# Swapping side chains on a minibinder for ribosomal protein bS6

The target is small ribosomal subunit protein bS6 from Chloroflexota: MRNYELAFIADPELEEEALEELETKVKGWIESAGGTPGKFDRWGKRRLAYPIKKKSDGYYVFVNVEMPPQAGALIERNLRLSEQILRFMITLQEST

The starting design is a 64-residue minibinder: MSIYRFLVIVRAPNGPIFRLFVSSDTDNEEEIRELVLLALEARGRIDLEREEYDVDFRLLEVDQ

The predicted pose of the binder on its target:
């Protein structure tokens, strides 16, 4: 088990209910891959450096994930298929 | 359609160096730079203006 951070950019036009549903889906994907998601930290709407899927803004969410290294590929697959996720990034959070 | 795996090195002018292993669905370095810096800010790891950091990228792998 290693500690990772998932950062994802959601469609900025999602209403609160839709954003909660998206977060629930992401939590489920992490759990199904054998990971343990932490709290979802919503950083809110911010301007994108470049338009993504014709959006000029994005809704940024961060979540710490404890998971085996192999779980990342499974989560990545689901994230890529989501219409509401504009971008994602997974960073290995190793303590020295 | 691809996952890009980078070593990302973040340097402050007079501060610490962060070495991060990153997997992303884009190879656009400006997009990755923005996400990395915001993530570090969210965790309280950086406190300078984003423009003050040097961010270097080394592509390690492209996973189809």
């Amino acid at each position: 088990m290693r500690n990772y951070e998932l950062a994802f950019i959601a469609d900025p036009e999602l209403e609160e209910e839709a954003l909660e549903e998206l977060e629930t889906k992401v939590k489920g994907w992490i759990e199904s891959a054998g990971g343990t998601p932490g709290k979802f930290d919503r950083w809110g709407k911010r301007r994108l450096a470049y338009p993504i899927k014709k959006k000029s803004d994005g809704y940024y969410v961060f979540v710490n994930v404890e998971m085996p290294p192999q779980a990342g590929a499974l989560i990545e697959r689901n994230l890529r298929l989501s219409e509401q996720i504009l971008r994602f990034m997974i960073t290995l959070q190793e303590s020295t | 359609m691809s996952i890009y795996r980078f070593l990302v090195i973040v340097r402050a002018p007079n501060g610490p160096i962060f070495r991060l292993f990153v997997s992303s669905d884009t190879d656009n370095e400006e997009e990755i730079r923005e996400l990395v810096l915001l993530a570090l800010e969210a965790r309280g790891r950086i406190d300078l203006e984003r423009e003050e950091y040097d961010v270097d990228f080394r592509l390690l792998e492209v996973d189809q």

The site centers on the edge of the target's sheet. The binder's second strand pairs with target I90 and L92, and its first strand reaches target E76 and R80 on a helix. The binder's own helix lies across the sheet, against target W43, Y60, F62 and M89.

The structures here, and every judgment about binding drawn from them, are computed rather than measured. Each mutant is compared with the template, meaning the best design so far.

## F21L

This swap in the binder's second strand is predicted to be tolerated. Like phenylalanine, leucine packs against target L92 and shares a backbone hydrogen bond with it, so the ring appears dispensable. The template keeps F21.

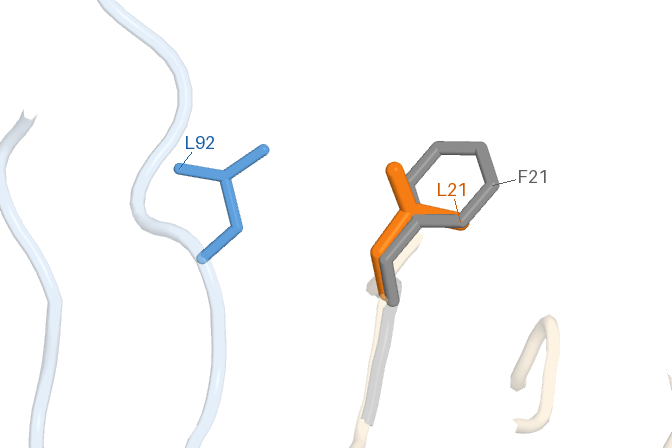
F21L beside target L92, with the old side chain gray, the new one orange and target residues blue. Throughout, dashed lines are the polar contacts of just the one model drawn; the text follows the consensus of the predictions, so the two can differ.

## V36I

V36I is computed to be neutral. Valine and isoleucine both rest against target M89 from the binder's helix, and the extra carbon finds no new partner. V36 stays.

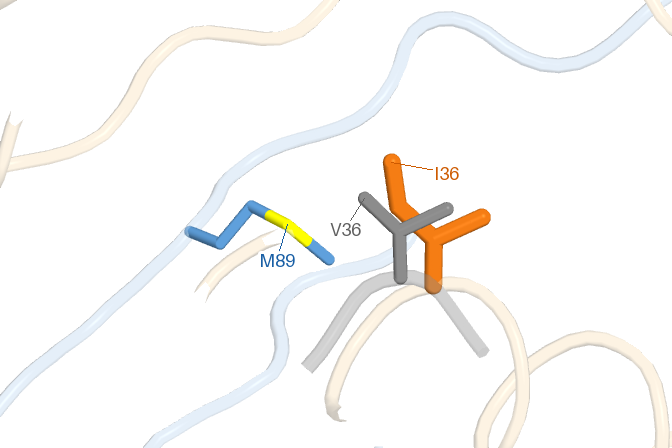
V36I beside target M89.

## D25A

Alanine here is expected to hurt badly. Binder D25, in the loop after the second strand, touches target R87 and F88 and hydrogen-bonds to the F88 backbone. Alanine still touches F88 and makes a backbone-to-backbone bond with it, but loses R87 and has no polar side chain. That loss probably loosens the loop, and the swap is dropped.

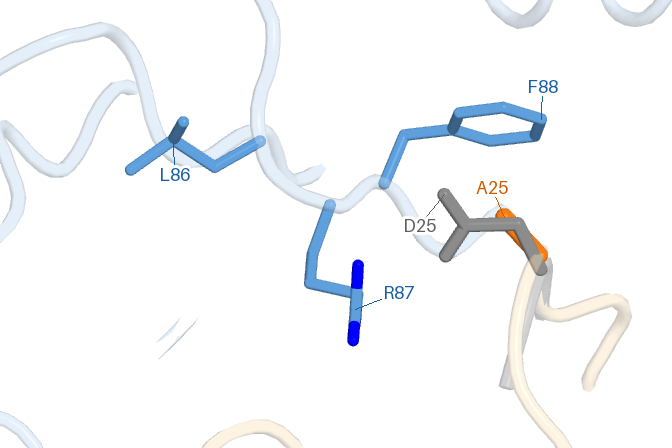
D25A with target L86, R87 and F88.

## V22F

The V22F mutant is predicted to be severely damaging and is discarded. Binder V22 sits against target M89 and T91, whereas phenylalanine touches only M89. Despite new contacts with target R87 and E5 elsewhere, binder L35, V36 and L38 lose target Y60, M89 and F62, respectively. The bulky ring may be pushing the binder's helix off the sheet.

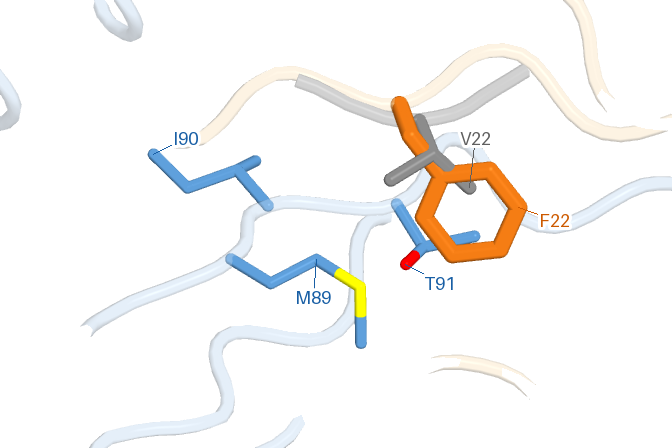
V22F with target M89, I90 and T91.

## I3K+R43N

Together, these swaps are computed to be highly unfavorable. Binder I3, in the first strand, packs against target E76, R80 and F88. Lysine forms a salt bridge with E76 but gives up the other two, while binder R5 loses its own bridge to E76 and binder M1 its bond to R80.

In the binder's helix, R43 only grazes target E5 and Q93, and asparagine hydrogen-bonds to target E5 and N64. The losses cluster around position 3, but neither swap is tested alone, and neither is kept.

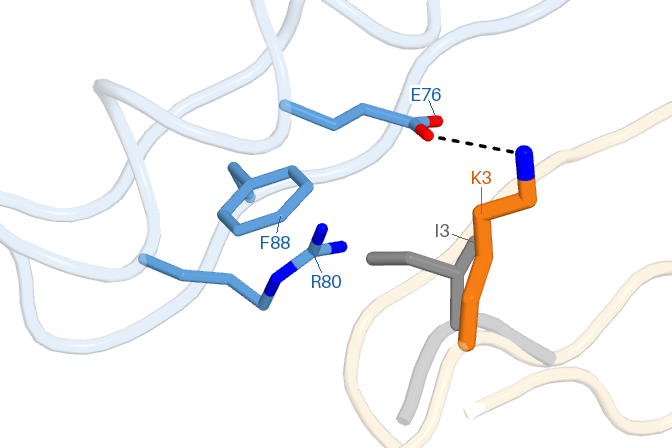
I3K with target E76, R80 and F88.

## I3V+D25E

This pair is expected to hurt considerably, so the template stands. The shorter valine holds only target E76, losing R80 and F88. Glutamate preserves the contacts of binder D25 and adds a salt bridge to target R80, yet binder M1, T26 and L38 each lose a contact. As with lysine, weaker packing at position 3 is a plausible cause, though the glutamate may contribute.

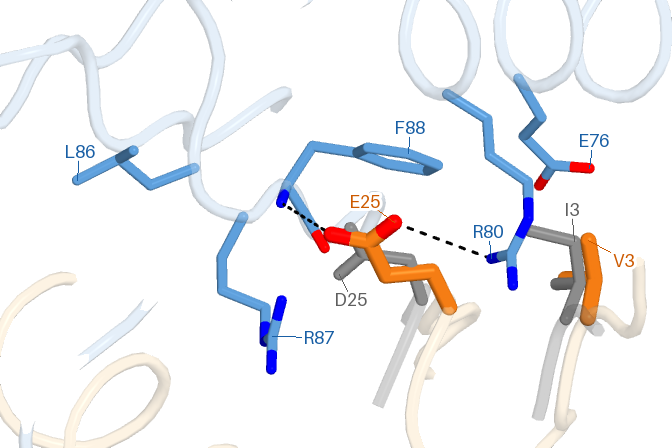
I3V+D25E with target E76, R80, L86, R87 and F88.

## S24I

S24I is predicted to be advantageous and becomes the template. Serine, in the binder's second strand, hydrogen-bonds to the backbone of target F88. Isoleucine trades that bond for packing against target R87 and M89, which suits a branched, nonpolar side chain.

Binder D25 also gains a salt bridge and a backbone bond with target R87, binder R43 pairs with target D41, and binder R50 no longer sits near the like-charged target R46. The new packing may seat the whole binder better.

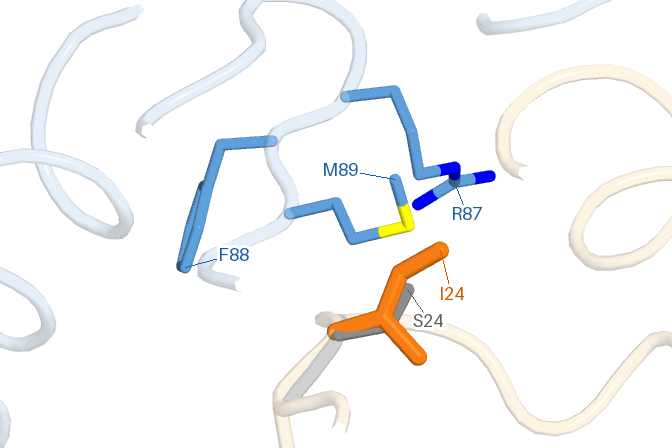
S24I with target R87, F88 and M89.

## E31Q

Removing this charge from the binder's helix is predicted to be tolerated. In the current template, binder E31 touches target Y50 and forms a salt bridge with target R87. Glutamine keeps only a hydrogen bond to R87, and binder Q64 loses its bond to target R80. A neutral polar partner seems sufficient here, but with no gain E31 remains.

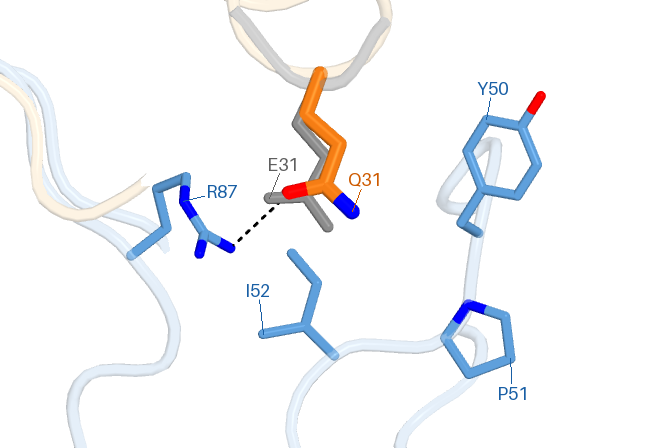
E31Q with target Y50, P51, I52 and R87.

## A42L

A42L is expected to make little difference and is not adopted. From the binder's helix, leucine meets the same aromatic residues as alanine, target W43 and F62. Farther away, binder R19 and L20 gain contacts with target E94 and Q93, while binder V22 loses target T91. There appears to be room for leucine, but no reward.

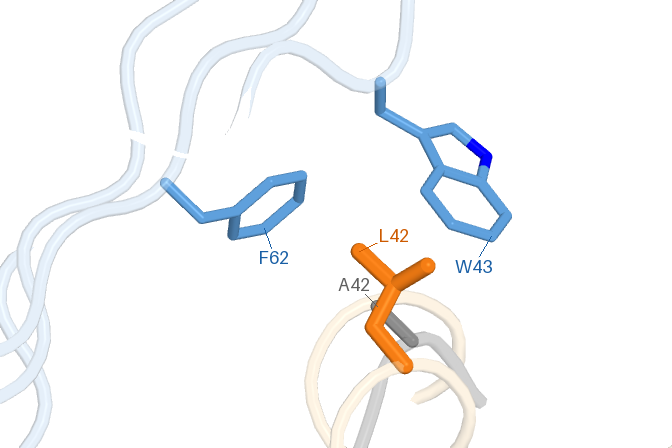
A42L with target W43 and F62.

## S23M+D25E

This double mutant is computed to be unfavorable. Methionine keeps the strand's backbone bond with target I90 and adds packing against I90 and E76. Glutamate retains the salt bridge to target R87 but loses two hydrogen bonds, one to R87 and one to the F88 backbone.

Binder R19 and L20 gain contacts as in A42L, but binder I3, R5 and L20 lose target F88, E76 and T91, respectively. Either longer side chain could be responsible, and both are dropped.

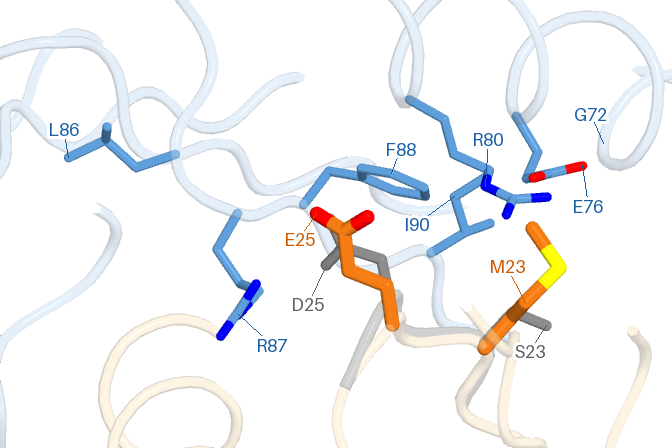
S23M+D25E with target E76, R80, R87, F88 and I90 among the residues drawn.

## D25N

Asparagine is predicted to be tolerated, though the template keeps D25. The salt bridge and backbone bond to target R87 disappear, as do binder I24's packing on R87 and binder R43's bridge to target D41. Unlike alanine, tried on the earlier template, asparagine still touches R87 and bonds to the target F88 backbone through its side chain. This suggests that size and hydrogen bonding matter more here than charge.

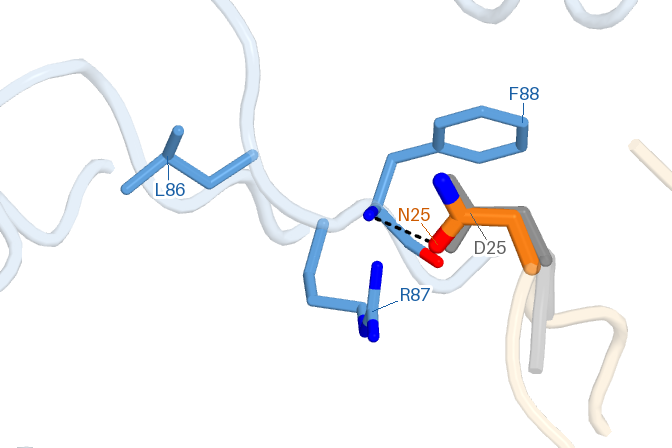
D25N with target L86, R87 and F88.

## I3Y

Tyrosine at binder position 3 is expected to hurt, and I3 stays. It hydrogen-bonds to target E76 and packs against E76 and R80, but misses F88. Binder Q64 also loses its bond to target R80, while binder R19 and L20 gain contacts. Lysine, valine and tyrosine all give up F88, which hints that isoleucine is valuable because it reaches that ring.

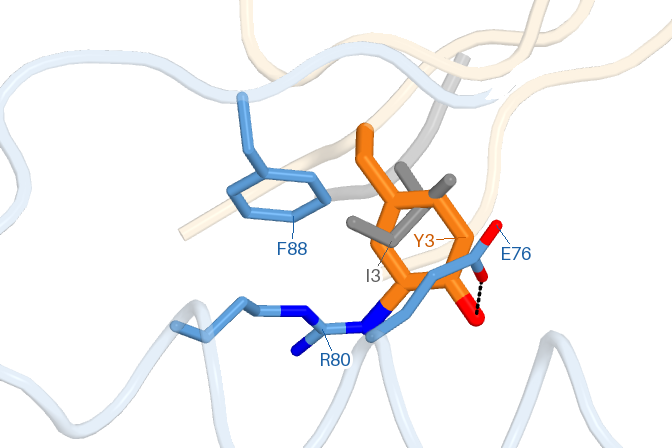
I3Y with target E76, R80 and F88.

## L20R+V22L

These two swaps in the second strand are predicted to be damaging and are not kept. Arginine maintains binder L20's contact with target T91 and adds a salt bridge to target E94. Leucine touches target M89 and T91, just as binder V22 does. The contacts do not explain the outcome, although crowding at position 22 would agree with V22F.

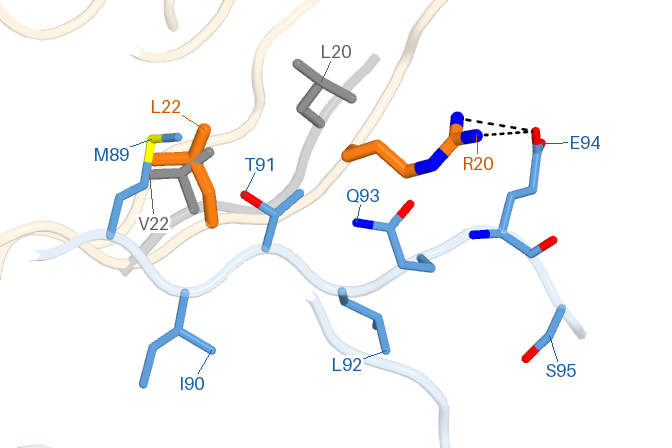
L20R+V22L with the target stretch from M89 to S95.

## M1G+L7R

This combination is computed to be favorable and becomes the template. At the binder's N-terminus, glycine keeps methionine's backbone bond to target R80. In the first strand, binder L7 has no lasting target contact, whereas arginine forms a salt bridge with target E94.

Binder R19 gains a backbone bond and packing with E94, binder L20 reaches target Q93, and binder V22 loses target T91. Those shifts also occur in the neutral A42L mutant, so the salt bridge is a tempting explanation, but the two swaps cannot be credited separately.

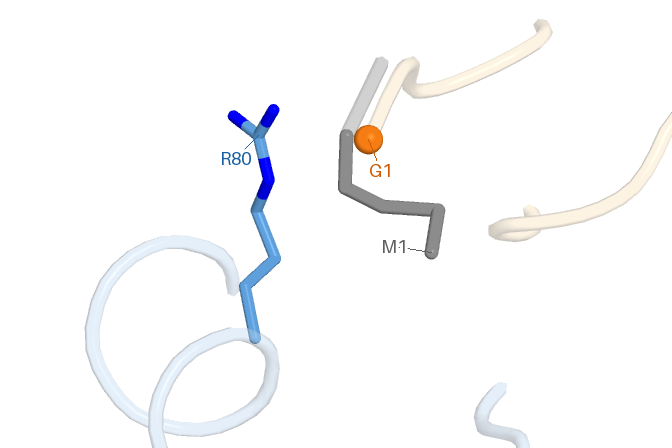
M1G beside target R80.

## F21L on the current template

The repeated swap is again predicted to be tolerated. Leucine preserves the backbone bond to target L92 and the packing against L92 and E94, although binder R19 stops packing on E94. Either hydrophobic side chain seems adequate, and F21 is retained.

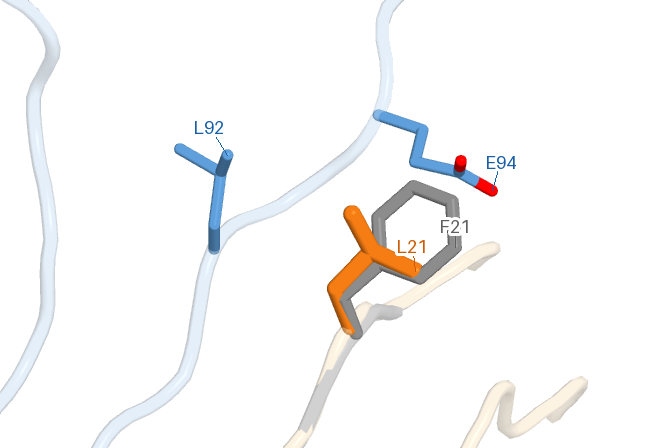
F21L with target L92 and E94.

## S23A

S23A is computed to be neutral, leaving the template unchanged. Both residues bond to target I90 through the backbone, so the serine hydroxyl appears unnecessary. Binder I3 loses its packing on target E76, and binder R43 on target F62, at no evident cost.

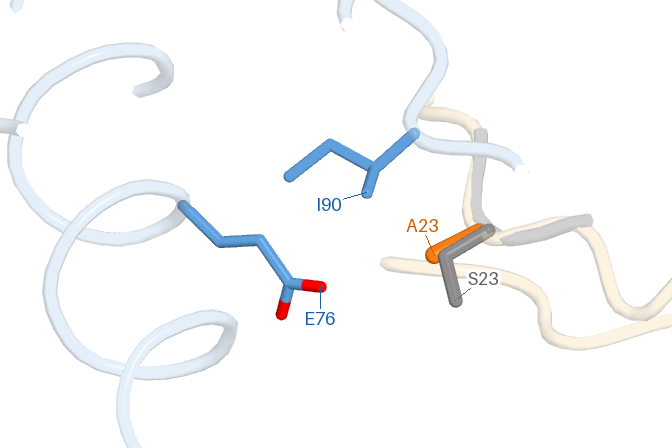
S23A with target E76 and I90.

## What bS6 wants from a binder

The best design carries M1G+L7R+S24I: GSIYRFRVIVRAPNGPIFRLFVSIDTDNEEEIRELVLLALEARGRIDLEREEYDVDFRLLEVDQ

It is predicted to be strongly advantageous relative to the start, and its interface is modelled with confidence.

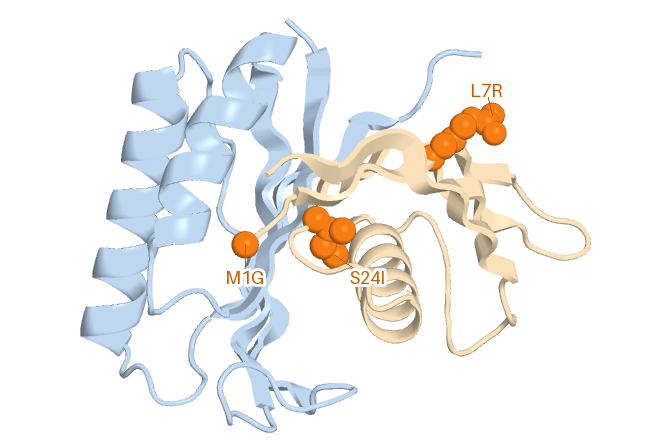
The final complex, with the target pale blue, the binder pale orange and side chains that differ from the start as orange spheres.

The predictions favor an extended strand pairing, with binder positions 19, 21 and 23 bonding to the backbone of target E94, L92 and I90. Position 21 accepts phenylalanine or leucine, and position 23 serine or alanine. Target M89 anchors a nonpolar cluster of binder V22, I24, L35 and V36, while binder L38 and A42 rest on the target's aromatic Y60, W43 and F62.

Around that core, the models prefer isoleucine at binder position 3 against target F88, and aspartate or asparagine at 25. Glutamate or glutamine at 31 suits target R87. Binder arginines 5, 7 and 43 meet the acidic target residues E76, E94, E5 and D41, though none is shown to matter on its own.

The predictions argue against replacing binder I3, enlarging V22 or trimming D25 to alanine, and both mutants carrying D25E are computed to be unfavorable. A new salt bridge is no guarantee of better predicted binding, especially when existing packing is lost.